# An antibody against a Paenibacillus lipoprotein

The binder covered a largely polar surface on the small peptidoglycan-associated lipoprotein of Paenibacillus, where a loop bearing glutamate, tyrosine and lysine lay beside a stretch of aspartates and basic residues. All structures here were computed rather than measured, so every effect on binding is a prediction.

Target sequence: MKKTKFLLILLFFLLTAGCTGSSKDEKIESLYSKSDDTYMIHLFYEYKTQLDEELLSYMNSSDELLKIINGIQVYDVDRKDNQSKIKSLDIDNFPTILVTNNKDIKLTTHDIEEVKLFFDNIVN

Starting antibody Fv: VH: QVQLQESGPGLVKPSQTLSLTCSFSGFSLSDSGSVVGWIRQPSGKGLEWLAHIRYLDRKAYNPSLKSRLTISKDTSKNQVSLKITSVTAADTAVYFCAHEDRYEPDRDYWGQGTLVTVSS VL: DIQMTQSTSSLSASVGDRVTITCRASQSISKYLNWYQQKPGKAVKLLIYYASNLQSGVPSRFSGSGSGTDYTLTISSLQQEDFATYFCQQDLSPFLTFGQGTKLEIK

The predicted pose of the binder on its target:
């Protein structure tokens, strides 16, 4: 019963494998913020980092930033549950920071100073 | 107390395979975040990173040497090994192994190094 | 591949001097920059990690700074025991690279 249902799920996935673009699109859309004029920050890292603490400190540095940044999500490449998302996003150099709104990816960078510049231009 | 000790052949002939072993204590590669790497230094020259192996058997190799390098671990023996194929005089160096932790950045420890000479 | 350049290979200074050693990356490395000290016959020692964090047991006369591509190690008052070679190293990428080293010679 469980093995048969699992096998049918796997076979169904193989039959729909030609729609890899839609699975990639779903993973990208999972990164979007929930509201107009709000943003999410996504940090992907493979090696040691203090960047999550720096991003949190920056986000907390003003009330204007707290109003528009919904949060910071971190993705350790050594965790298996992150690996399919990293592959679907074609991330192969770390750290990588994505800034998303509710519609698309607004910034891809390896440098927190570019993230600060992006948000400073919005709130100042 | 973290300790690392390199062992190697001392002398290797050109075209042969160089094999190195790092024996360590005070940490395990089954510990989350643990990394062991190999670095070499030719006499009077700078440091060149070669490879590392870390938790979940994740590996990285210096891209300029990747075709000649193999890193492996034996977690039960607390050992990491490096092989370098087709050695030349350019591979003569002091070879170091080092430990670091991805989540505890002040954990950074090096062995004393072992000299390997490639000579006919 | 991220290249690290230390433009000064050798530097002479006197005890008590302020010494600055520079390091440049071929691309932004976002403060993922470490400084190492190597003395003859001794194990390599981490001094500074993440551009500015002082490793435990390192004297407070050592400091690091920089961002983007340009980084510095400063010794505020040089001591006799600071005769060594200093290497910068990036760890933004798992493909680690070192600068060529700066040998500090004490007059």
């Amino acid at each position: 019963m469980k093995k048969t249902k699992f096998l049918l799920i796997l076979l169904f996935f193989l039959l729909t494998a030609g729609c890899t673009g839609s699975s990639k699109d779903e993973k990208i859309e999972s990164l979007y913020s929930k509201s107009d004029d709000t943003y999410m920050i996504h940090l992907f890292y493979e090696y040691k980092t203090q960047l999550d603490e720096e991003l949190l400190s920056y986000m907390n540095s003003s009330d204007e930033l707290l109003k528009i940044i919904n949060g910071i999500q971190v993705y350790d490449v050594d965790r298996k549950d992150n690996q399919s998302k990293i592959k679907s996003l074609d991330i192969d150099n770390f750290p990588t920071i994505l800034v998303t709104n509710n519609k698309d990816i607004k910034l891809t960078t390896h440098d927190i100073e570019e993230v600060k510049l992006f948000f400073d231009n919005i709130v100042n | 107390q973290v300790q690392l000790q390199e062992s190697g052949p001392g002398l290797v002939k050109p075209s042969q395979t160089l094999s190195l072993t790092c024996s360590f204590s005070g940490f395990s590669l089954s510990d989350s975040g643990s990394v062991v790497g190999w670095i070499r230094q030719p006499s009077g020259k700078g440091l060149e990173w070669l490879a590392h192996i870390r938790y979940l058997d994740r590996k990285a190799y210096n891209p300029s040497l990747k075709s000649r390098l193999t890193i492996s671990k034996d977690t039960s023996k607390n050992q990491v090994s490096l092989k370098i194929t087709s050695v030349t005089a350019a591979d003569t160096a002091v070879y170091f192994c080092a430990h670091e932790d991805r989540y505890e950045p002040d954990r950074d420890y090096w062995g004393q190094g072992t000299l390997v000479t490639v000579s006919s | 591949d991220i290249q690290m350049t230390q433009s000064t290979s050798s530097l002479s200074a006197s005890v008590g001097d302020r010494v600055t050693i520079t390091c440049r990356a071929s691309q932004s490395i976002s403060k993922y920059l470490n400084w190492y000290q190597q003395k003859p016959g001794k194990a390599v020692k981490l001094l500074i990690y993440y551009a500015s964090n002082l490793q435990s047991g390192v004297p407070s006369r050592f400091s690091g700074s920089g961002s983007g591509t340009d980084y510095t190690l400063t010794i505020s008052s040089l001591q006799q025991e600071d005769f060594a070679t200093y290497f910068c190293q990036q760890d933004l990428s798992p493909f680690l690279t070192f600068g060529q080293g700066t040998k500090l010679e004490i007059k």

H: and L: mark the binder's heavy and light chains, each numbered sequentially; target residues have no prefix. Each round was built on and compared with the best design so far, and only improvements were carried forward.

## The loops around Tyr47 and Asp78

Round 1 put proline in place of H:Glu100 and tyrosine in place of H:Arg102. The predicted verdict was an impaired binder. In CDR-H3, the glutamate had hydrogen-bonded to Tyr47 and formed a salt bridge with Lys48, while the arginine paired with Asp76 and Asp78. The variant had no reliable pose, perhaps because neutral rings could not replace those complementary charges.

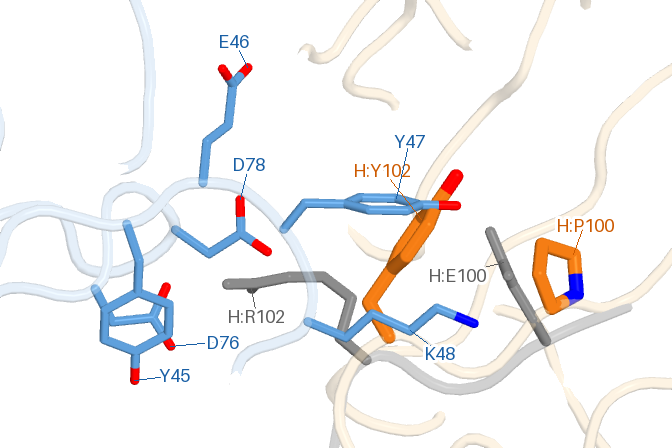
Proline in place of H:Glu100 and tyrosine in place of H:Arg102, overlaid on the earlier pose, with old side chains gray, new ones orange and target residues, including Tyr47, Lys48 and Asp78, blue. Here and below, any dashes link polar atoms that lie close in one sampled model; only those that persist from model to model count as bonds in the text.

The round 2 variant, with tryptophan in place of H:Arg58, arginine in place of L:Asn34 and histidine in place of L:Tyr49, showed reduced predicted binding. Only H:Arg58 had made substantial contact, lying against Val77 and pairing with Asp78. Losing that charge was a plausible cause, although the new arrangement was uncertain.

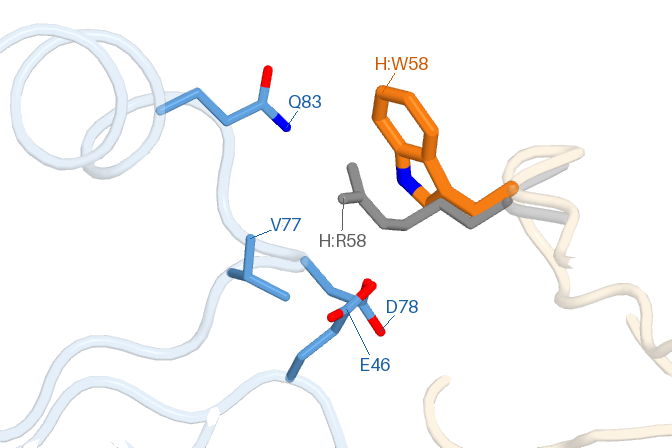
Tryptophan in place of H:Arg58, overlaid near Val77 and Asp78.

Given threonine in place of H:Val35, asparagine in place of L:Ser30 and proline in place of L:Ser93 in round 3, the antibody was expected to bind worse. L:Ser30 had hydrogen-bonded to the His110 backbone, while the others made little or no contact. Without a dependable new pose, the cause remained unclear.

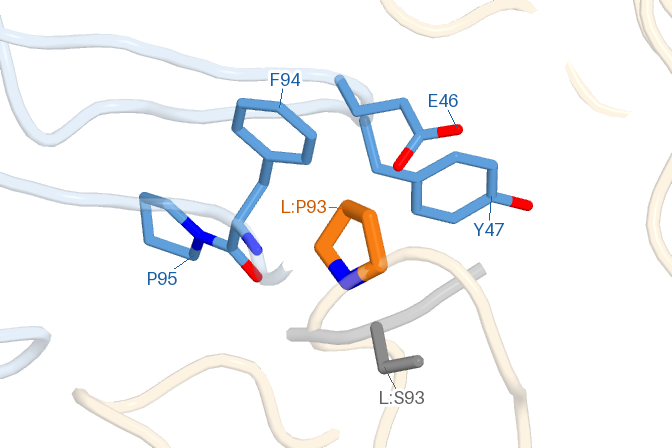
Proline in place of L:Ser93, overlaid near Tyr47, Phe94 and Pro95.

Round 4 concerned serine in place of H:Arg102, arginine in place of L:Tyr32 and phenylalanine in place of L:Leu92: predicted binding worsened. Serine lacked the charge that had matched the target's aspartates. The tyrosine had rested on Thr49, Leu51 and Pro95, and the leucine on Pro95, so packing may also have suffered.

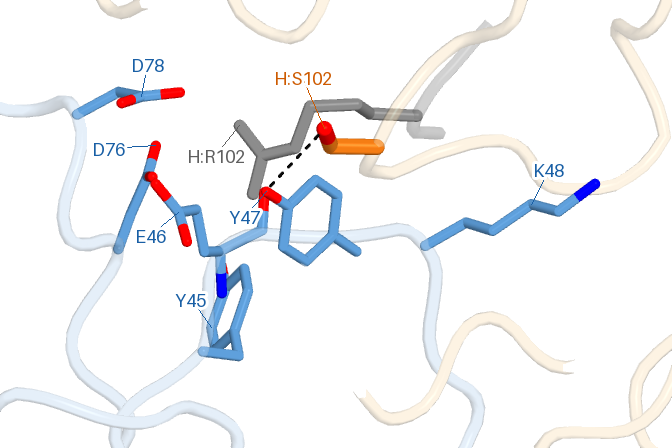
Serine in place of H:Arg102, near Tyr47, Asp76 and Asp78.

In round 5, asparagine in place of H:Tyr103 and valine in place of L:Leu92 came out behind the starting design in predicted binding. Both side chains became shorter, possibly putting the tyrosine's hydrogen bond to Asp76 and the leucine's contact with Pro95 out of reach.

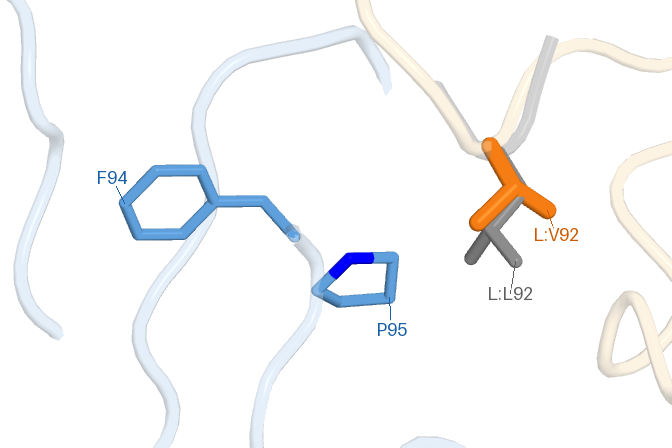
Valine in place of L:Leu92, overlaid near Phe94 and Pro95.

## The flanks and the acidic patch

In round 6, histidine in place of L:Tyr50 and aspartate in place of L:Asn53 yielded a firmer predicted grip, and both were kept. The tyrosine had contacted Gln50 and Glu54, but neither new CDR-L2 residue steadily touched the target. The binder shifted, bringing H:Leu56 against Gln83 and L:Tyr32 against Lys48, while H:Glu100 lost its salt bridge. The benefit may have come from this repositioning.

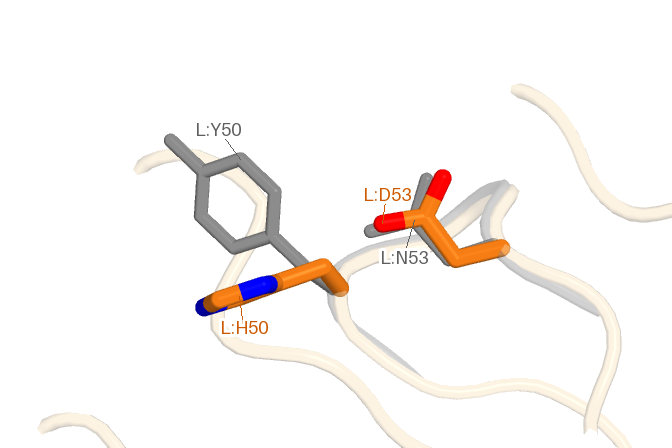
Histidine in place of L:Tyr50 and aspartate in place of L:Asn53, with the old binder overlaid on the new pose.

Round 7 put aspartate in place of H:Tyr103, phenylalanine in place of L:Ser30 and tyrosine in place of L:Leu92. The computed verdict was a severely impaired binder. H:Tyr103 had bonded to Asp76, which another aspartate would probably repel. In the shifted pose, both light-chain residues had fitted against Gln50, where larger rings may have lacked room.

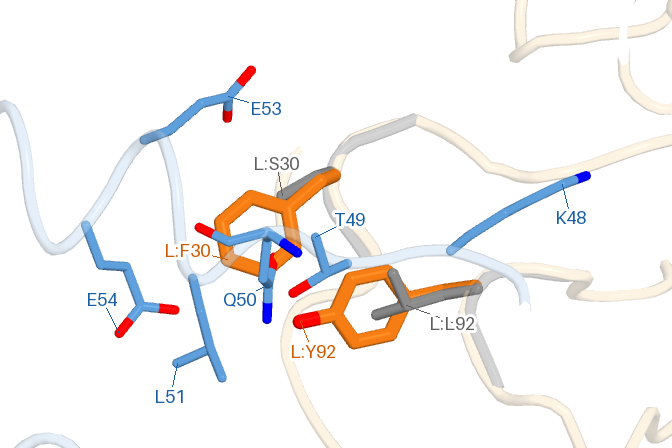
Tyrosine in place of L:Leu92 and phenylalanine in place of L:Ser30, overlaid near Lys48, Thr49 and Gln50.

The round 8 variant, with phenylalanine in place of H:Arg54 and aspartate in place of L:Leu96, showed greatly reduced predicted binding. The arginine had bridged Glu46 and Asp78, and both residues had pressed against Tyr47. No trustworthy pose emerged; removing salt bridges and placing a charge beside the aromatic ring were both plausible penalties.

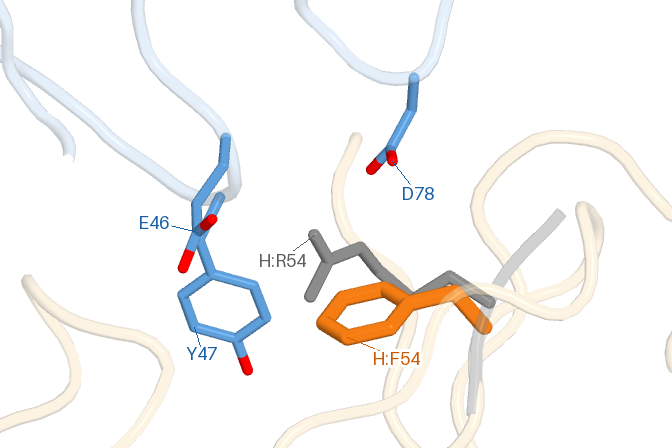
Phenylalanine in place of H:Arg54, near Glu46, Tyr47 and Asp78.

Given glutamate in place of H:Ser32 and asparagine in place of L:Asp53 in round 9, the antibody was expected to bind better, and both were retained. The CDR-H1 serine had made no lasting contact, whereas glutamate formed a salt bridge with Arg79 and a hydrogen bond to the Lys80 backbone. H:Tyr103 also settled against Arg79. These additions could explain the gain, although the restored asparagine, which lacked steady contact, was not tested separately.

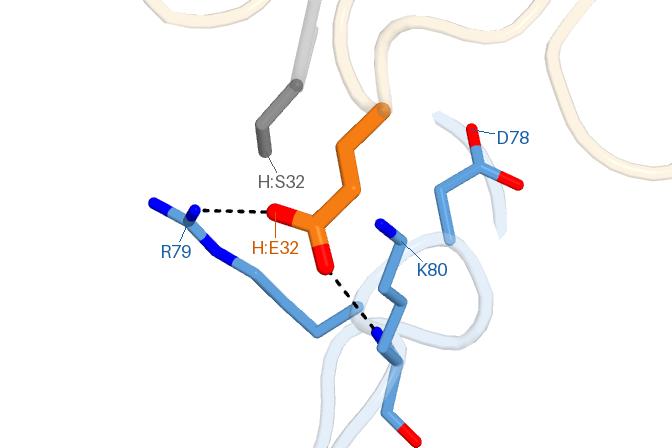
Glutamate in place of H:Ser32, near Asp78, Arg79 and Lys80.

Round 10 concerned asparagine in place of H:Asp108, tyrosine in place of L:His50 and proline in place of L:Phe95: predicted binding improved, and all were carried forward. None of these positions consistently touched the target before or after, so contacts did not explain the result.

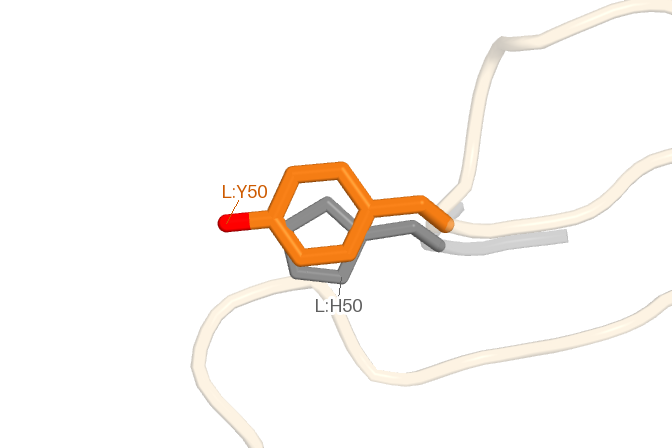
Tyrosine in place of L:His50, with no target residue close enough to draw.

In round 11, aspartate in place of H:Glu32 and threonine in place of H:Arg54 fell far behind the best design so far in predicted binding. Aspartate kept the charge that suited Arg79 but had less reach. Threonine, short and neutral, presumably left Glu46 and Asp78 without the arginine's support.

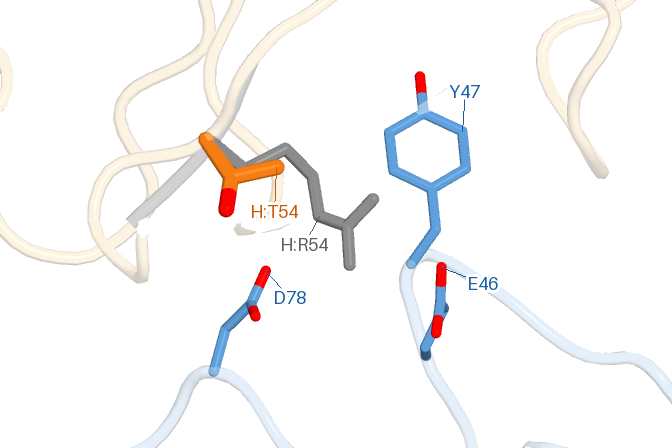
Threonine in place of H:Arg54, overlaid near Glu46, Tyr47 and Asp78.

## The stretch from Tyr47 to Gln50

In round 12, lysine in place of H:Glu100 and phenylalanine in place of L:Tyr32 yielded a much weaker predicted grip. The glutamate had hydrogen-bonded to Tyr47, and the tyrosine had leaned on Lys48. A positive charge near Lys48 was probably unfavorable, though the missing hydroxyl could also have mattered.

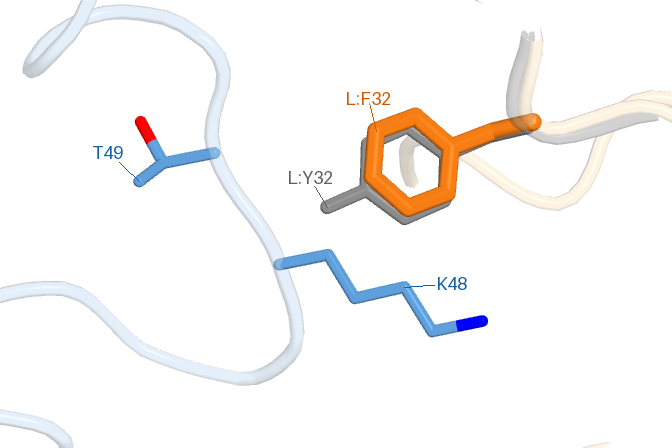
Phenylalanine in place of L:Tyr32, overlaid near Lys48 and Thr49.

Round 13 put glutamine in place of H:Arg102 and glycine in place of L:Ser30. The predicted verdict was an improved binder, and both stayed. Glutamine preserved the packing and backbone hydrogen bond at Tyr47 but gave up the salt bridges to Asp76 and Asp78. H:Arg54 switched from Glu46 to Asp76, which may have compensated. Glycine maintained a hydrogen bond to Gln50 through its own backbone.

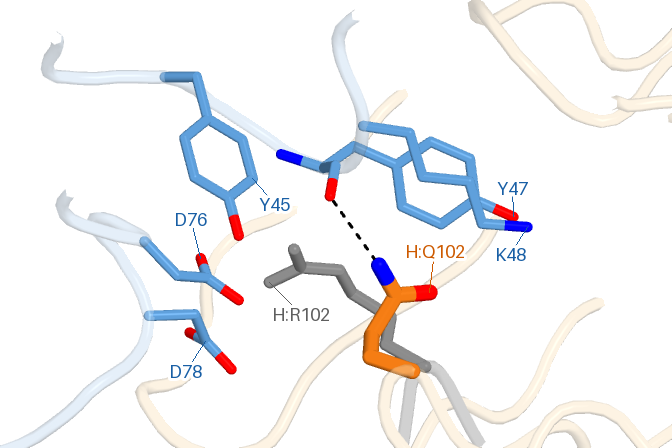
Glutamine in place of H:Arg102, near Tyr47, Asp76 and Asp78.

The round 14 variant, with glutamine in place of L:Tyr32 and histidine in place of L:Tyr50, showed sharply reduced predicted binding. Both new residues hydrogen-bonded to Gln50, but the binder moved: H:Glu32 lost its bond to Lys80, and H:Arg54 its bridge to Asp76. Local gains apparently came at a cost across the interface. The same histidine had appeared in an improved design, so it was not harmful in every setting.

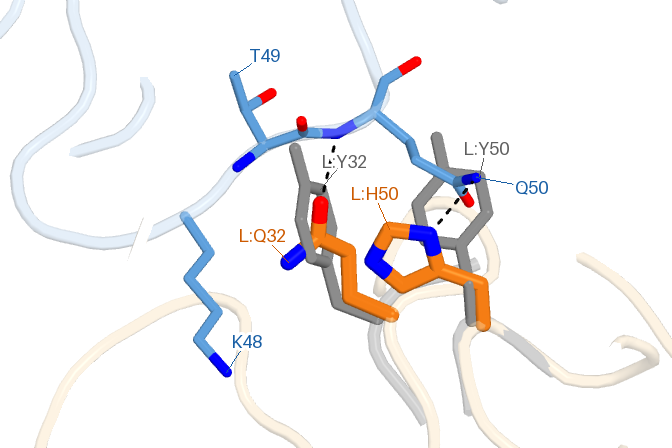
Glutamine in place of L:Tyr32 and histidine in place of L:Tyr50, near Lys48, Thr49 and Gln50, with the old binder overlaid on the new pose.

Given aspartate in place of H:Glu32 and histidine in place of H:Glu100 in round 15, the antibody was expected to bind worse. Aspartate still paired with Arg79 but no longer bonded to the Lys80 backbone. Histidine kept the Tyr47 contacts but lost the salt bridge to Lys48. Each seemed to do only part of a glutamate's job.

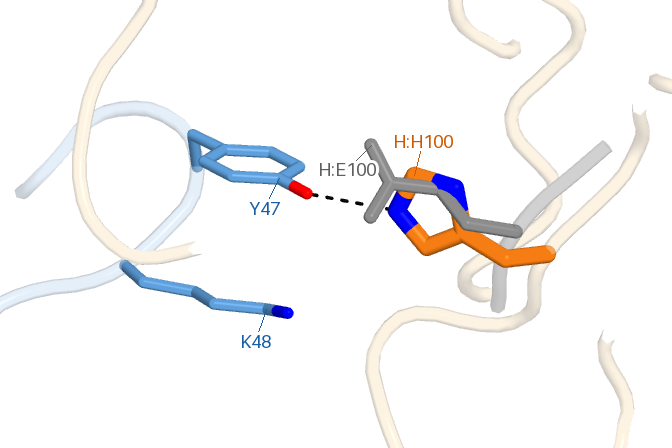
Histidine in place of H:Glu100, near Tyr47 and Lys48.

Round 16 concerned arginine in place of both H:Glu100 and L:Tyr32, with valine in place of H:Gln102: predicted binding worsened greatly. The glutamate and tyrosine had both contacted Lys48, which the arginines would probably repel. Valine's side chain also could not reproduce glutamine's hydrogen bond to the Tyr47 backbone.

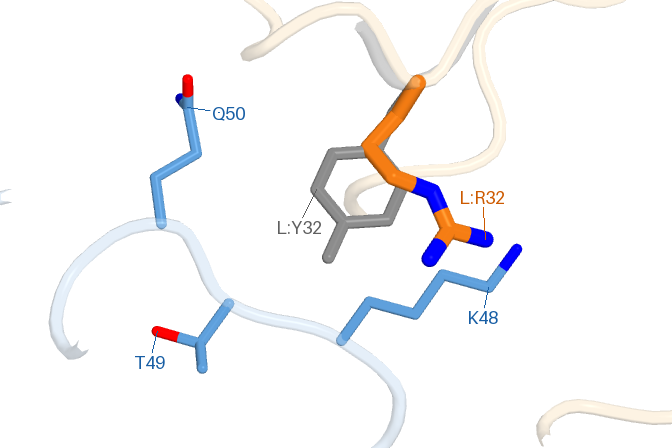
Arginine in place of L:Tyr32, overlaid near Lys48, Thr49 and Gln50.

## CDR-H2 and CDR-L3

In round 17, glycine in place of H:Leu56 and serine in place of L:Asp91 came out far behind in predicted binding. The leucine had nestled against Asp78, Arg79 and Gln83, and the aspartate had paired with Lys48. The variant could not be placed reliably, perhaps because it lacked both that bulk and that charge.

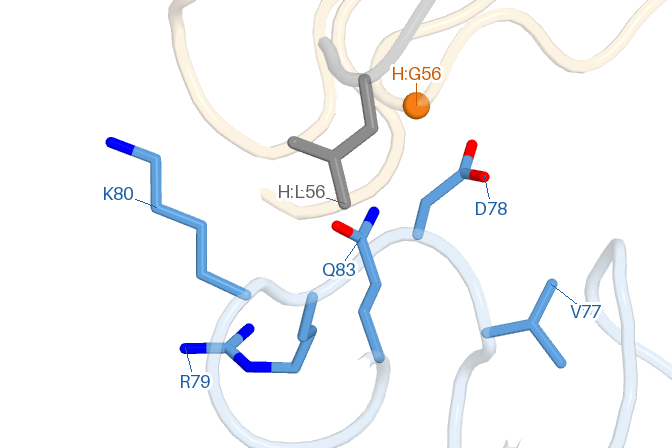
Glycine in place of H:Leu56, near Asp78, Arg79 and Gln83.

## The whole interface

The best design overall came from round 13 and was predicted to bind far better than the start. It differed by H:Glu32, H:Gln102, H:Asn108, L:Gly30 and L:Pro95.

Final sequence: VH: QVQLQESGPGLVKPSQTLSLTCSFSGFSLSDEGSVVGWIRQPSGKGLEWLAHIRYLDRKAYNPSLKSRLTISKDTSKNQVSLKITSVTAADTAVYFCAHEDQYEPDRNYWGQGTLVTVSS VL: DIQMTQSTSSLSASVGDRVTITCRASQSIGKYLNWYQQKPGKAVKLLIYYASNLQSGVPSRFSGSGSGTDYTLTISSLQQEDFATYFCQQDLSPPLTFGQGTKLEIK

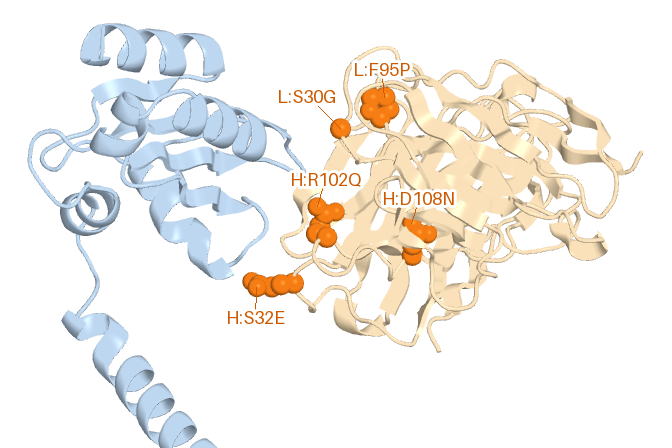
The final complex, with the target pale blue, the binder pale orange and side chains that differ from the start as orange spheres.

The predictions favored enclosing Tyr47 with H:His52, L:Pro94 and L:Leu96, with hydrogen bonds from H:Glu100 and H:Gln102. Neighboring Lys48 was best served by acids at H:Glu100 and L:Asp91, with aromatic L:Tyr32 and aliphatic L:Leu92 alongside. The target's acidic residues suited long, positive side chains at H:Arg54 and H:Arg58 and a hydrogen-bond donor at H:Tyr103. Around Arg79, the preferred partners were a leucine's bulk at H:Leu56 and an acid long enough to reach the Lys80 backbone at H:Glu32.

Because substitutions always came in groups, these individual preferences remained inferences. Taken together, the predictions argued against adding positive charge near Lys48, placing acids against Asp76 or at L:Leu96, crowding Gln50 with larger rings, and removing the CDR-H2 arginines.